Designing an antibody Fv against a PIN domain protein

The chemical problem at this site is that charged and greasy side chains are interleaved across a mostly helical surface. A binder has to cover leucine, isoleucine and alanine without burying the neighbouring arginine, lysine and acidic groups unpartnered. The target is a PIN domain-containing protein from Hyphomicrobiales, and the binder is an antibody Fv.

Target sequence: MSADCFIDANVLLYARQIESTPKVERAIAWLRLLAKTQRGCINLQVLNEMTHVLLRKRKDMSASEVFEAIDQLRPLGTTPISEGTAMLARQLRLITAYSWWDCLLLASAIELKCRYFLSEDMHDGHAIEGLTIINPFLHTADKILA

Starting heavy and light variable domains: VH: EVQLVQSGAEVKKPGASVKVSCKASGYTFTAYFIYWVRQAPGQGLEWIGEIYPANDHKNFNEKFKSRATLTVDTSTSTAYLELSSLRSEDTAVYYCARHEGDDYWGQGTLVTVSS VL: DIQMTQSPSSLSASVGDRVTITCKASQNVILFVAWFQQKPGKAPKGLIRSASRLDSGVPSRFSGSGSGTDFTLTISSLQPEDFATYYCQQNISTVDTFGQGTKVEIK

Backbone model:
Amino acid sequence: MSADCFIDANVLLYARQIESTPKVERAIAWLRLLAKTQRGCINLQVLNEMTHVLLRKRKDMSASEVFEAIDQLRPLGTTPISEGTAMLARQLRLITAYSWWDCLLLASAIELKCRYFLSEDMHDGHAIEGLTIINPFLHTADKILA
Amino acid sequence: EVQLVQSGAEVKKPGASVKVSCKASGYTFTAYFIYWVRQAPGQGLEWIGEIYPANDHKNFNEKFKSRATLTVDTSTSTAYLELSSLRSEDTAVYYCARHEGDDYWGQGTLVTVSS
Amino acid sequence: DIQMTQSPSSLSASVGDRVTITCKASQNVILFVAWFQQKPGKAPKGLIRSASRLDSGVPSRFSGSGSGTDFTLTISSLQPEDFATYYCQQNISTVDTFGQGTKVEIK
């Protein structure tokens, strides 16, 4: 069974916030379900985005601690952005209003054959090339399982 | 408030089957795994398996996979564990539980297997 | 299966003591470790989820820490109601596993 649900860095970052909020709890619930069903995936850009944010914002973590946290997520995927991914992202940029960096993630998810893309910031329910964007803070994870 | 209420104690002979029920209330039943744990007298906790009610996705401890059946009835918000080919070492308290946010456990069901 | 190994298997302590229980996972479980308290004749009760997050109603003397493979439950000042057996659990893999338990007894 292949992973079919691509996870935006923002969702992973919520799960690591120190304070427990409803969004933190929802992010954790989604991630645990995706792990238990082996359906979650990411790429190297997601890992790099998390590294950048944690190094900048988590003053309580040393750089070594940040890198260890990132290493824990590597089993979700480390696919780099290829030239082919970038070419697909250009096409997505022509037909959507999403940022360049979001188009790269969407292109990667499409090439990884994902059916779903978890994002807080994109348009919930938008279907692009067989990929459906899901805002995990508007839905419980059962939406992708029914 | 979240509640998990289990069926009552059972006494069984070796080779029989037992079916334990777990009725859930106070939350969206289909949105969370329900898992089952047993505890033999004087022993630790042993995870049996889990079921996701929305799509019947199941994971099992390999030790139990050939003998355990997990089902749900979403119309009554009830989960079931059936354990077949019972042996004396299956004597234990059987719990259902749910993870997400706070943790919730049923009260336990004692299953005694004796000849 | 991911093995969870608790240390110690038992300990004796006095009211007011700081108690530390450790749990080591045989593989990376990120942050997905829970801690449970169980008293004789009762169902387990959740204390900590996601390594460090207290369940509702759990006193602040309980804390959890760790990530990856090494996890710790700490009781900062042991109270009479805290004498119980404590279990860690990883709950991210397809098969969840419990530690063998740590019994905390009156000294």
């Amino acid at each position: 069974m292949s992973a079919d649900c691509f996870i935006d860095a923002n969702v992973l970052l919520y799960a690591r916030q120190i304070e427990s909020t409803p969004k933190v709890e929802r992010a954790i619930a989604w991630l645990r379900l995706l792990a238990k069903t082996q359906r979650g995936c990411i790429n190297l850009q997601v890992l790099n985005e998390m590294t950048h944010v944690l190094l900048r914002k988590r003053k309580d973590m040393s750089a070594s601690e940040v890198f260890e946290a990132i290493d824990q997520l590597r089993p979700l995927g480390t696919t780099p952005i290829s030239e082919g991914t970038a070419m697909l992202a250009r096409q997505l940029r022509l037909i959507t209003a999403y940022s360049w960096w979001d188009c790269l993630l969407l292109a990667s998810a499409i090439e990884l054959k994902c059916r779903y893309f978890l994002s807080e910031d994109m348009h919930d329910g938008h279907a692009i090339e067989g990929l459906t964007i899901i805002n995990p803070f508007l839905h419980t994870a059962d939406k992708i399982l029914a | 408030e979240v509640q998990l209420v289990q069926s009552g104690a059972e006494v069984k002979k070796p080779g029989a089957s037992v079916k334990v029920s777990c009725k859930a209330s106070g939350y969206t039943f289909t949105a969370y795994f329900i898992y089952w744990v047993r505890q033999a007298p004087g022993q630790g906790l042993e995870w049996i398996g889990e079921i996701y009610p929305a799509n019947d996705h199941k994971n099992f401890n390999e030790k139990f996979k050939s003998r355990a059946t997990l089902t749900v009835d979403t119309s009554t918000s009830t989960a079931y564990l059936e354990l077949s080919s019972l042996r004396s070492e299956d004597t234990a308290v059987y719990y259902c539980a749910r993870h997400e946010g706070d943790d919730y456990w049923g009260q336990g069901t004692l299953v005694t297997v004796s000849s | 299966d991911i093995q969870m190994t608790q240390s110690p298997s038992s300990l004796s302590a006095s009211v007011g003591d700081r108690v530390t229980i450790t749990c080591k996972a045989s593989q990376n479980v990120i942050l997905f470790v829970a801690w449970f308290q169980q008293k004789p004749g009762k169902a387990p009760k959740g204390l900590i989820r996601s390594a460090s997050r207290l369940d509702s109603g759990v006193p602040s003397r309980f804390s959890g820490s760790g990530s990856g493979t090494d996890f710790t439950l700490t009781i900062s000042s042991l109270q009479p109601e805290d004498f119980a057996t404590y279990y860690c659990q990883q709950n991210i893999s397809t098969v969840d596993t419990f530690g063998q338990g740590t019994k905390v007894e009156i000294k």

All structures here are computer models, and every effect on binding is a prediction drawn from them, with nothing measured. Numbering runs sequentially along each chain, without an antibody numbering scheme. Binder residues are labelled heavy or light, and all others belong to the target. Each candidate is compared with the parent sequence, meaning the best design up to that point.

With heavy Ala31His and light Asn91Tyr, predicted affinity falls sharply. In the parent sequence, heavy Ala31 in CDR-H1 only grazes Asp142, while the backbone of light Asn91 in CDR-L3 hydrogen bonds to Arg32. The candidate has no reliable modelled pose. Both replacements are bulkier, so crowding is plausible, but neither can be singled out.

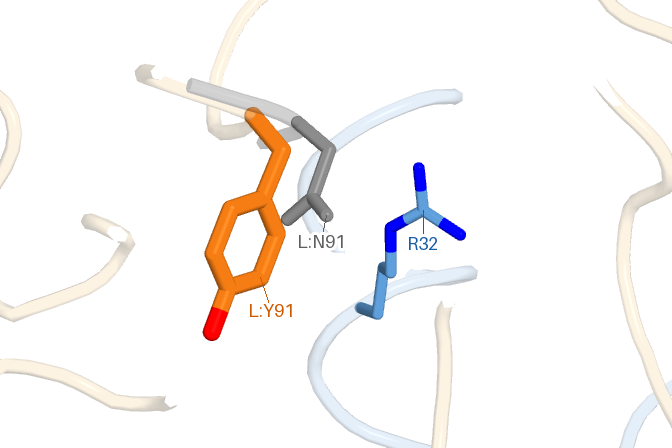
Light Asn91Tyr beside target Arg32, with the old side chain gray, the new one orange and target residues blue, as in the other close-ups. In every panel, a dashed line is a polar contact in that particular model; the text goes by what most predictions agree on, which may be fewer bonds.

Light Asp96Gly is predicted to be strongly deleterious. This CDR-L3 aspartate forms a salt bridge with Lys36, and with glycine the model finds no convincing placement for the Fv. The missing charge need not be the whole reason, since glycine may also loosen the loop.

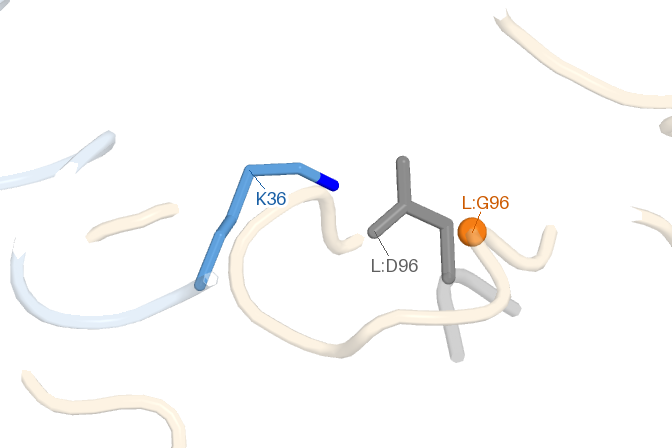
Light Asp96Gly with target Lys36.

Heavy Asn55Leu is expected to give a stronger binder. Both residues rest against Leu145 from CDR-H2, but leucine offers a nonpolar surface in place of an amide, which probably suits that partner better. Heavy Ala31 and Ala54 now pack on Asp142, while heavy Tyr52 gives up its contact with Leu145. The mutation enters the parent sequence.

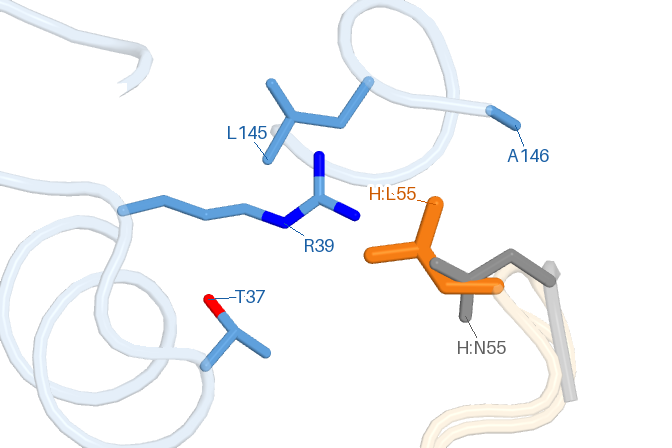
Heavy Asn55Leu near target Thr37, Arg39, Leu145 and Ala146.

Heavy Tyr52Ser is predicted to diminish binding greatly. The CDR-H2 tyrosine lies against Leu33 and Asp142 and hydrogen bonds to the Asp142 backbone. Serine keeps a hydroxyl but apparently lacks the reach, making no lasting contact. Heavy Ala31 also leaves Asp142 and heavy Phe33 leaves Lys36, although light Asn91 gains a hydrogen bond to Arg32.

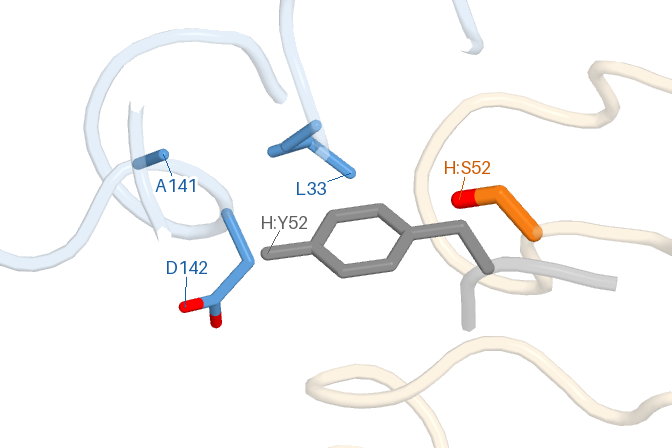
Heavy Tyr52Ser with target Leu33, Ala141 and Asp142.

For heavy Asn59Trp and light Ile92Asp, the modelled interaction gets much weaker. Heavy Asn59 in CDR-H2 had hydrogen bonded to the Lys36 backbone, and light Ile92 in CDR-L3 had covered Ala35. No dependable pose emerges. A large indole replacing a small amide could be responsible, as could a charge placed against a methyl group.

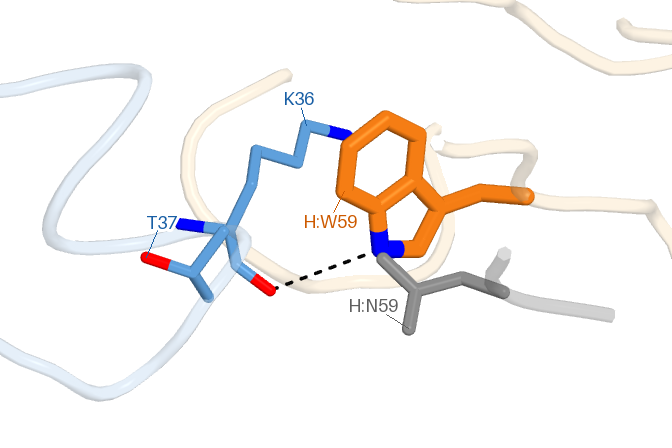
Heavy Asn59Trp beside target Lys36 and Thr37.

Heavy Ala31Gly/His99Tyr with light Asp96Ser is predicted to boost binding. In CDR-H3, heavy Tyr99 packs on Arg32, which histidine hardly reached, and aromatic rings generally suit arginine's flat guanidinium group. Heavy Gly31 loosens the contact with Asp142. Light Ser96 gives up the salt bridge to Lys36, but light Asn91 gains a hydrogen bond to that lysine. The salt bridge is therefore dispensable in this combination, though the credit cannot be divided. All three mutations are carried forward.

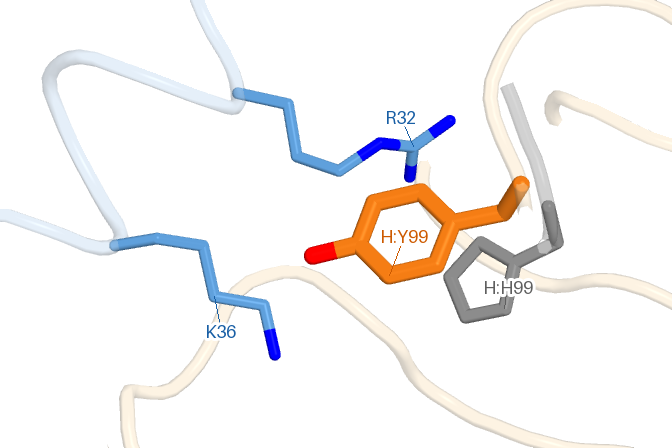
Heavy His99Tyr with target Arg32 and Lys36.

Light Asn28Tyr/Leu31Tyr/Phe32Leu, all in CDR-L1, is expected to make a much weaker binder. Light Tyr31 adds hydrogen bonds to the backbone of Ala15 and Arg16. However, light Tyr28 loses the asparagine's bond to the Gln72 backbone, and light Leu32 reaches only Ile28, where phenylalanine also covered Leu31 and Arg32. Light Ser67 lets go of Gln72 too. These losses seem to outweigh the new bonds.

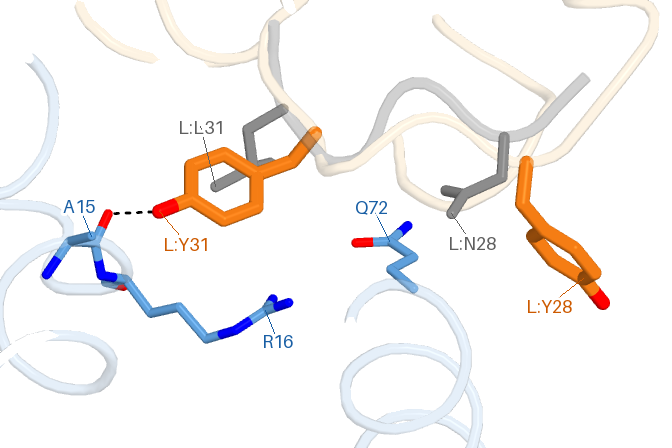
Light Leu31Tyr and Asn28Tyr with target Ala15, Arg16 and Gln72.

Predicted affinity drops steeply with heavy Tyr52Leu and light Phe32Glu. The mutations remove the rings covering Leu33 and Asp142 on one side and Ile28, Leu31 and Arg32 on the other, and the complex cannot be modelled with confidence. Glutamate might in principle pair with Arg32, but it would probably sit poorly against the two aliphatic residues.

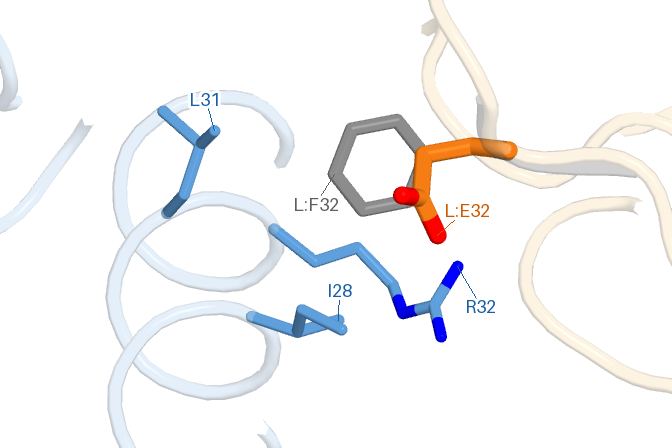
Light Phe32Glu, laid onto the parent sequence's pose, with target Ile28, Leu31 and Arg32.

The pairing of heavy Gly31Tyr and light Arg49Lys is predicted to be deleterious. Heavy Tyr31 merely brushes Thr140 and Asp142, and heavy Tyr52 loses its bond to the Asp142 backbone. In the framework, light Arg49 had a salt bridge with Glu25, whereas lysine scarcely touches it despite having the same charge. New contacts from light Arg53 to Ser20 and light Thr94 to Lys36 apparently do not compensate.

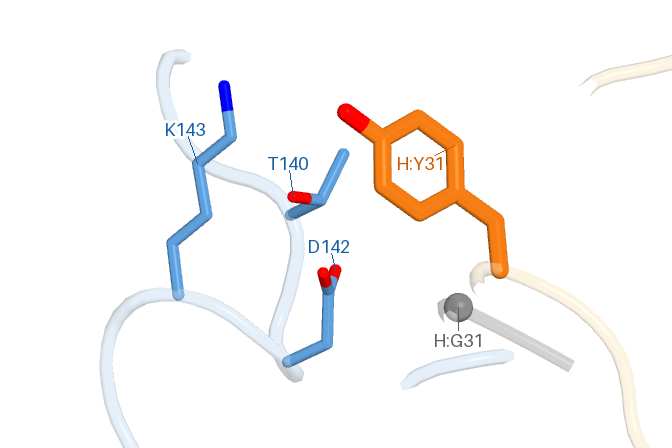
Heavy Gly31Tyr near target Thr140, Asp142 and Lys143.

Heavy Tyr52Pro makes the modelled interaction far weaker. Proline holds no steady contact with the target, so the tyrosine's packing and hydrogen bond both vanish. Heavy Glu100 and light Ile92 also come off Arg32. As with serine, the effect spreads, suggesting that the tyrosine helps seat the wider interface.

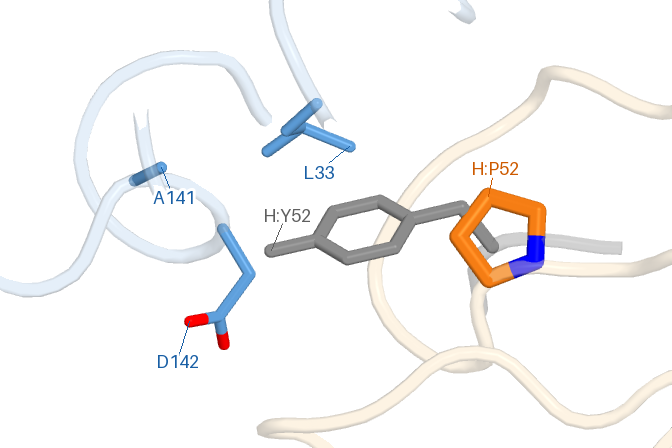
Heavy Tyr52Pro with target Leu33, Ala141 and Asp142.

Heavy Gly31Arg/Phe33Ile/Asn59Asp brings a large fall in predicted affinity. Heavy Arg31 packs on Thr140 but puts positive charge near Arg26. Heavy Ile33 in CDR-H1 barely reaches Leu33, whereas phenylalanine covered both Leu33 and Lys36. Heavy Asp59 loses the bond to the Lys36 backbone, perhaps because a carboxylate cannot donate one. Heavy Glu50 also stops packing on Lys36, and any of the three mutations could contribute.

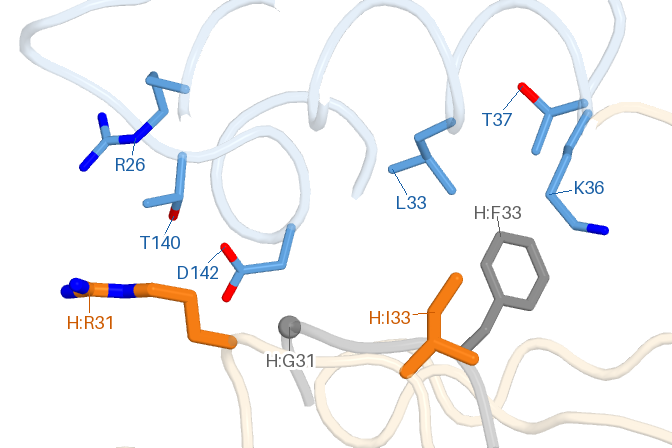
Heavy Phe33Ile and Gly31Arg with target Arg26, Leu33, Lys36, Thr37, Thr140 and Asp142.

Heavy Tyr99His with light Ile30Phe is predicted to be roughly neutral. Histidine again makes little contact with Arg32, and heavy Glu100 leaves Ala29. Meanwhile light Phe30 in CDR-L1 extends the isoleucine's packing on Gln72 to include Leu73. A loss and a gain may cancel, or both may be minor. The parent sequence stays unchanged.

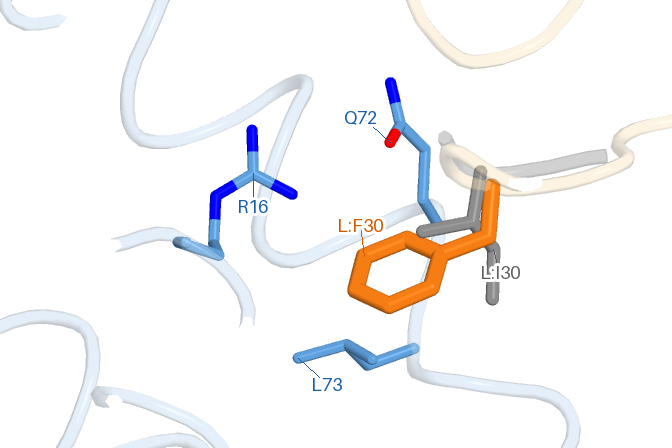
Light Ile30Phe near target Arg16, Gln72 and Leu73.

Combining heavy Phe33Ile with light Arg53Ser/Ile92Val is expected to yield a far weaker binder. Light Arg53 in CDR-L2 had bonded to the backbone of Gln17 and Glu19 and packed on Ile28, and serine keeps none of this. The Fv shifts on the target: heavy Ile33 now meets Arg32, Ala35 and Lys36, light Val92 only skims Asp142, and heavy Tyr52 loses Asp142. Shortening these side chains probably removes contacts that set the orientation.

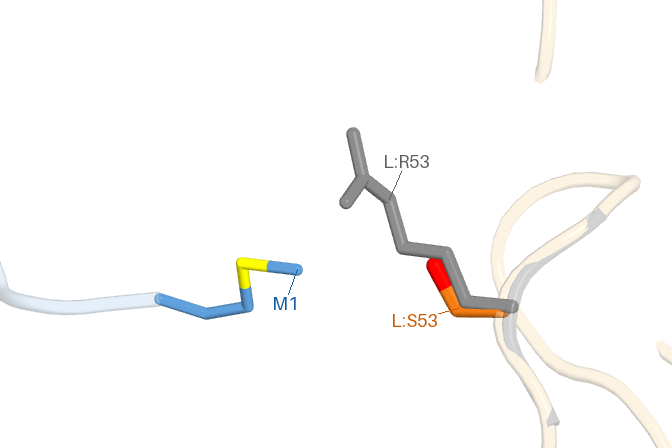
Light Arg53Ser, with the old binder laid onto the new pose and target Met1 drawn.

Heavy Tyr52Leu/Asn59Leu plus light Asn28Leu is predicted to diminish binding severely. The leucines still pack, on Leu33, Lys36 and Gln72 respectively, but their side chains cannot make the former hydrogen bonds to the backbone of Asp142, Lys36 and Gln72. Heavy Phe33, Tyr99 and Glu100 lose packing as well. Leucine suited heavy position 55, but here it likely leaves polar groups unsatisfied.

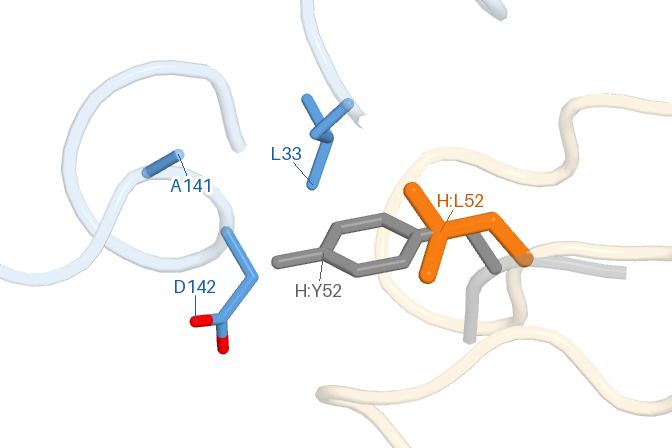
Heavy Tyr52Leu with target Leu33, Ala141 and Asp142.

With light Thr94Asn, the modelled interaction weakens greatly. The CDR-L3 threonine packs on Gln38, while asparagine only brushes Ala35, Lys36 and Gln38. Heavy His57 gains a bond to the Lys36 backbone, and light Ser67 loses its bond to Gln72. Threonine's branched shape may fit better, but these modest changes do not fully explain so large an effect.

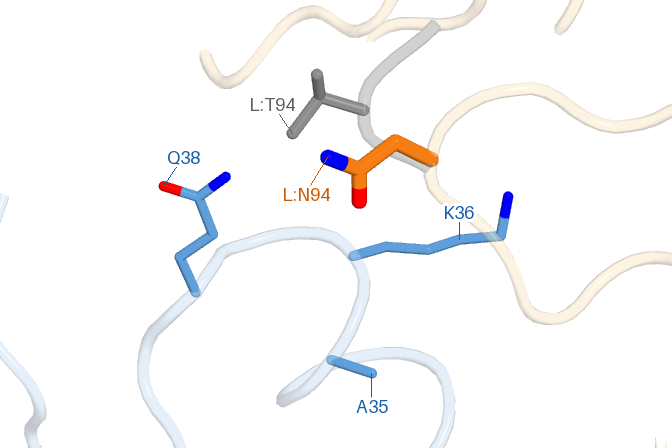
Light Thr94Asn with target Ala35, Lys36 and Gln38.

Heavy Gly31Asn/His57Met together with light Ile92Trp is predicted to be highly deleterious. Heavy Asn31 remains marginal at Asp142, and heavy Met57 in CDR-H2 packs on Thr37 as histidine did. Light Trp92 keeps Ala35 but loses Arg32. Hydrogen bonds disappear from heavy Tyr52 to Asp142, heavy Asn59 to Lys36 and light Asn91 to Arg32. The indole may push the partners apart, although it is not tested alone.

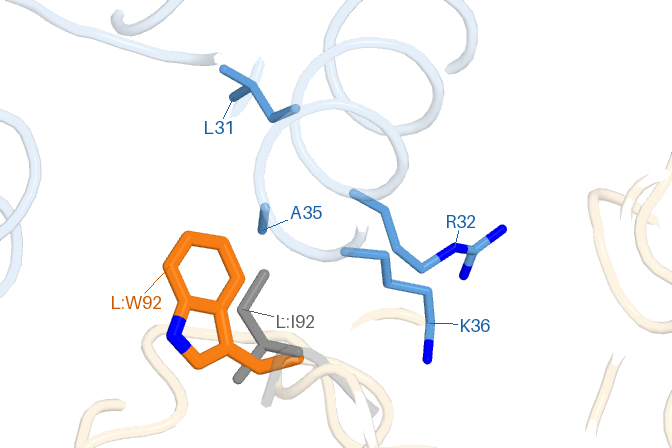
Light Ile92Trp with target Leu31, Arg32, Ala35 and Lys36.

With light Leu31Phe/Arg49Tyr, predicted affinity rises. Light Leu31 hardly met Ala15 and Arg16, whereas phenylalanine packs on both and on Ile28. Light Tyr49 trades the salt bridge with Glu25 for a hydrogen bond and packing, and light Arg53 gains a bond to Ser20. The rings probably fill this region more completely, though their separate shares are unknown. Both mutations are kept.

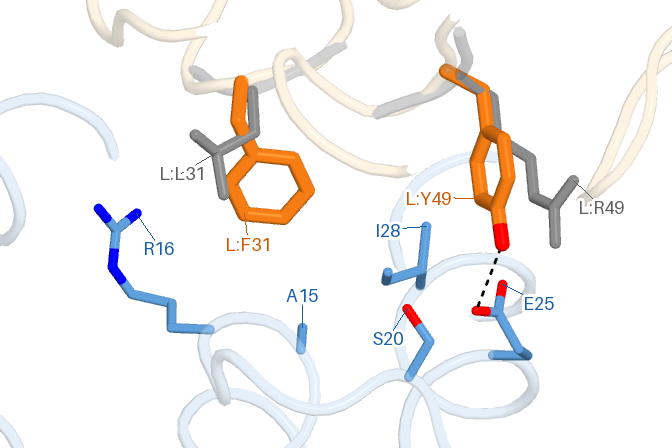
Light Leu31Phe and Arg49Tyr with target Ala15, Arg16, Ser20, Glu25 and Ile28.

That candidate is the best overall and is expected to be a much stronger binder than the start, with a confidently modelled interface. It carries heavy Ala31Gly/Asn55Leu/His99Tyr and light Leu31Phe/Arg49Tyr/Asp96Ser.

Final sequences: VH: EVQLVQSGAEVKKPGASVKVSCKASGYTFTGYFIYWVRQAPGQGLEWIGEIYPALDHKNFNEKFKSRATLTVDTSTSTAYLELSSLRSEDTAVYYCARYEGDDYWGQGTLVTVSS VL: DIQMTQSPSSLSASVGDRVTITCKASQNVIFFVAWFQQKPGKAPKGLIYSASRLDSGVPSRFSGSGSGTDFTLTISSLQPEDFATYYCQQNISTVSTFGQGTKVEIK

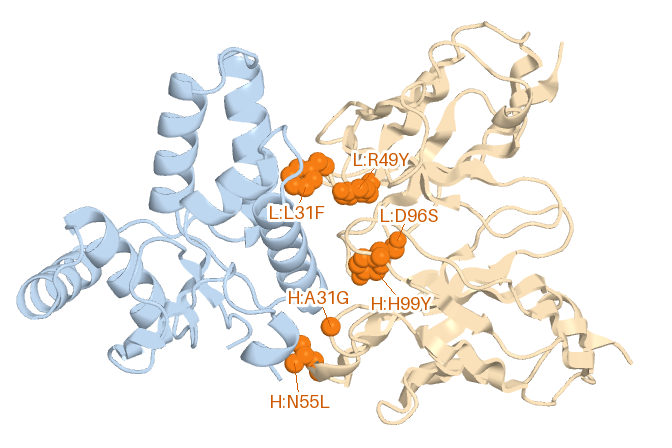
The final complex, with the target pale blue, the binder pale orange and side chains that differ from the start as orange spheres.

The predictions favor a binder that surrounds Arg32 and Lys36 with both packing and polar partners. Heavy Glu100 and Glu50 supply the respective salt bridges, heavy Tyr99 and light Phe32 and Ile92 pack on Arg32, and heavy Phe33 lies against Lys36. Hydrogen bonds to the target backbone come from heavy Asn59 and light Asn28 and Arg53, whose polar side chains appear worth keeping.

Single mutations give the clearest guidance, favoring tyrosine at heavy 52 for Leu33 and Asp142, leucine at heavy 55 for Leu145, and threonine at light 94 for Gln38. Combined mutations suggest phenylalanine at light 31 over Ala15, Arg16 and Ile28, and tyrosine at light 49 against Glu25, with serine acceptable at light 96.

The predictions argue against glycine at light 96 and against replacing heavy Tyr52. More tentatively, they disfavor larger residues at heavy 31, losing the rings at heavy 33 or light 32, and charge or extra bulk at light 92. Added hydrophobic surface looks most useful where it meets nonpolar atoms and leaves the backbone hydrogen bonds intact.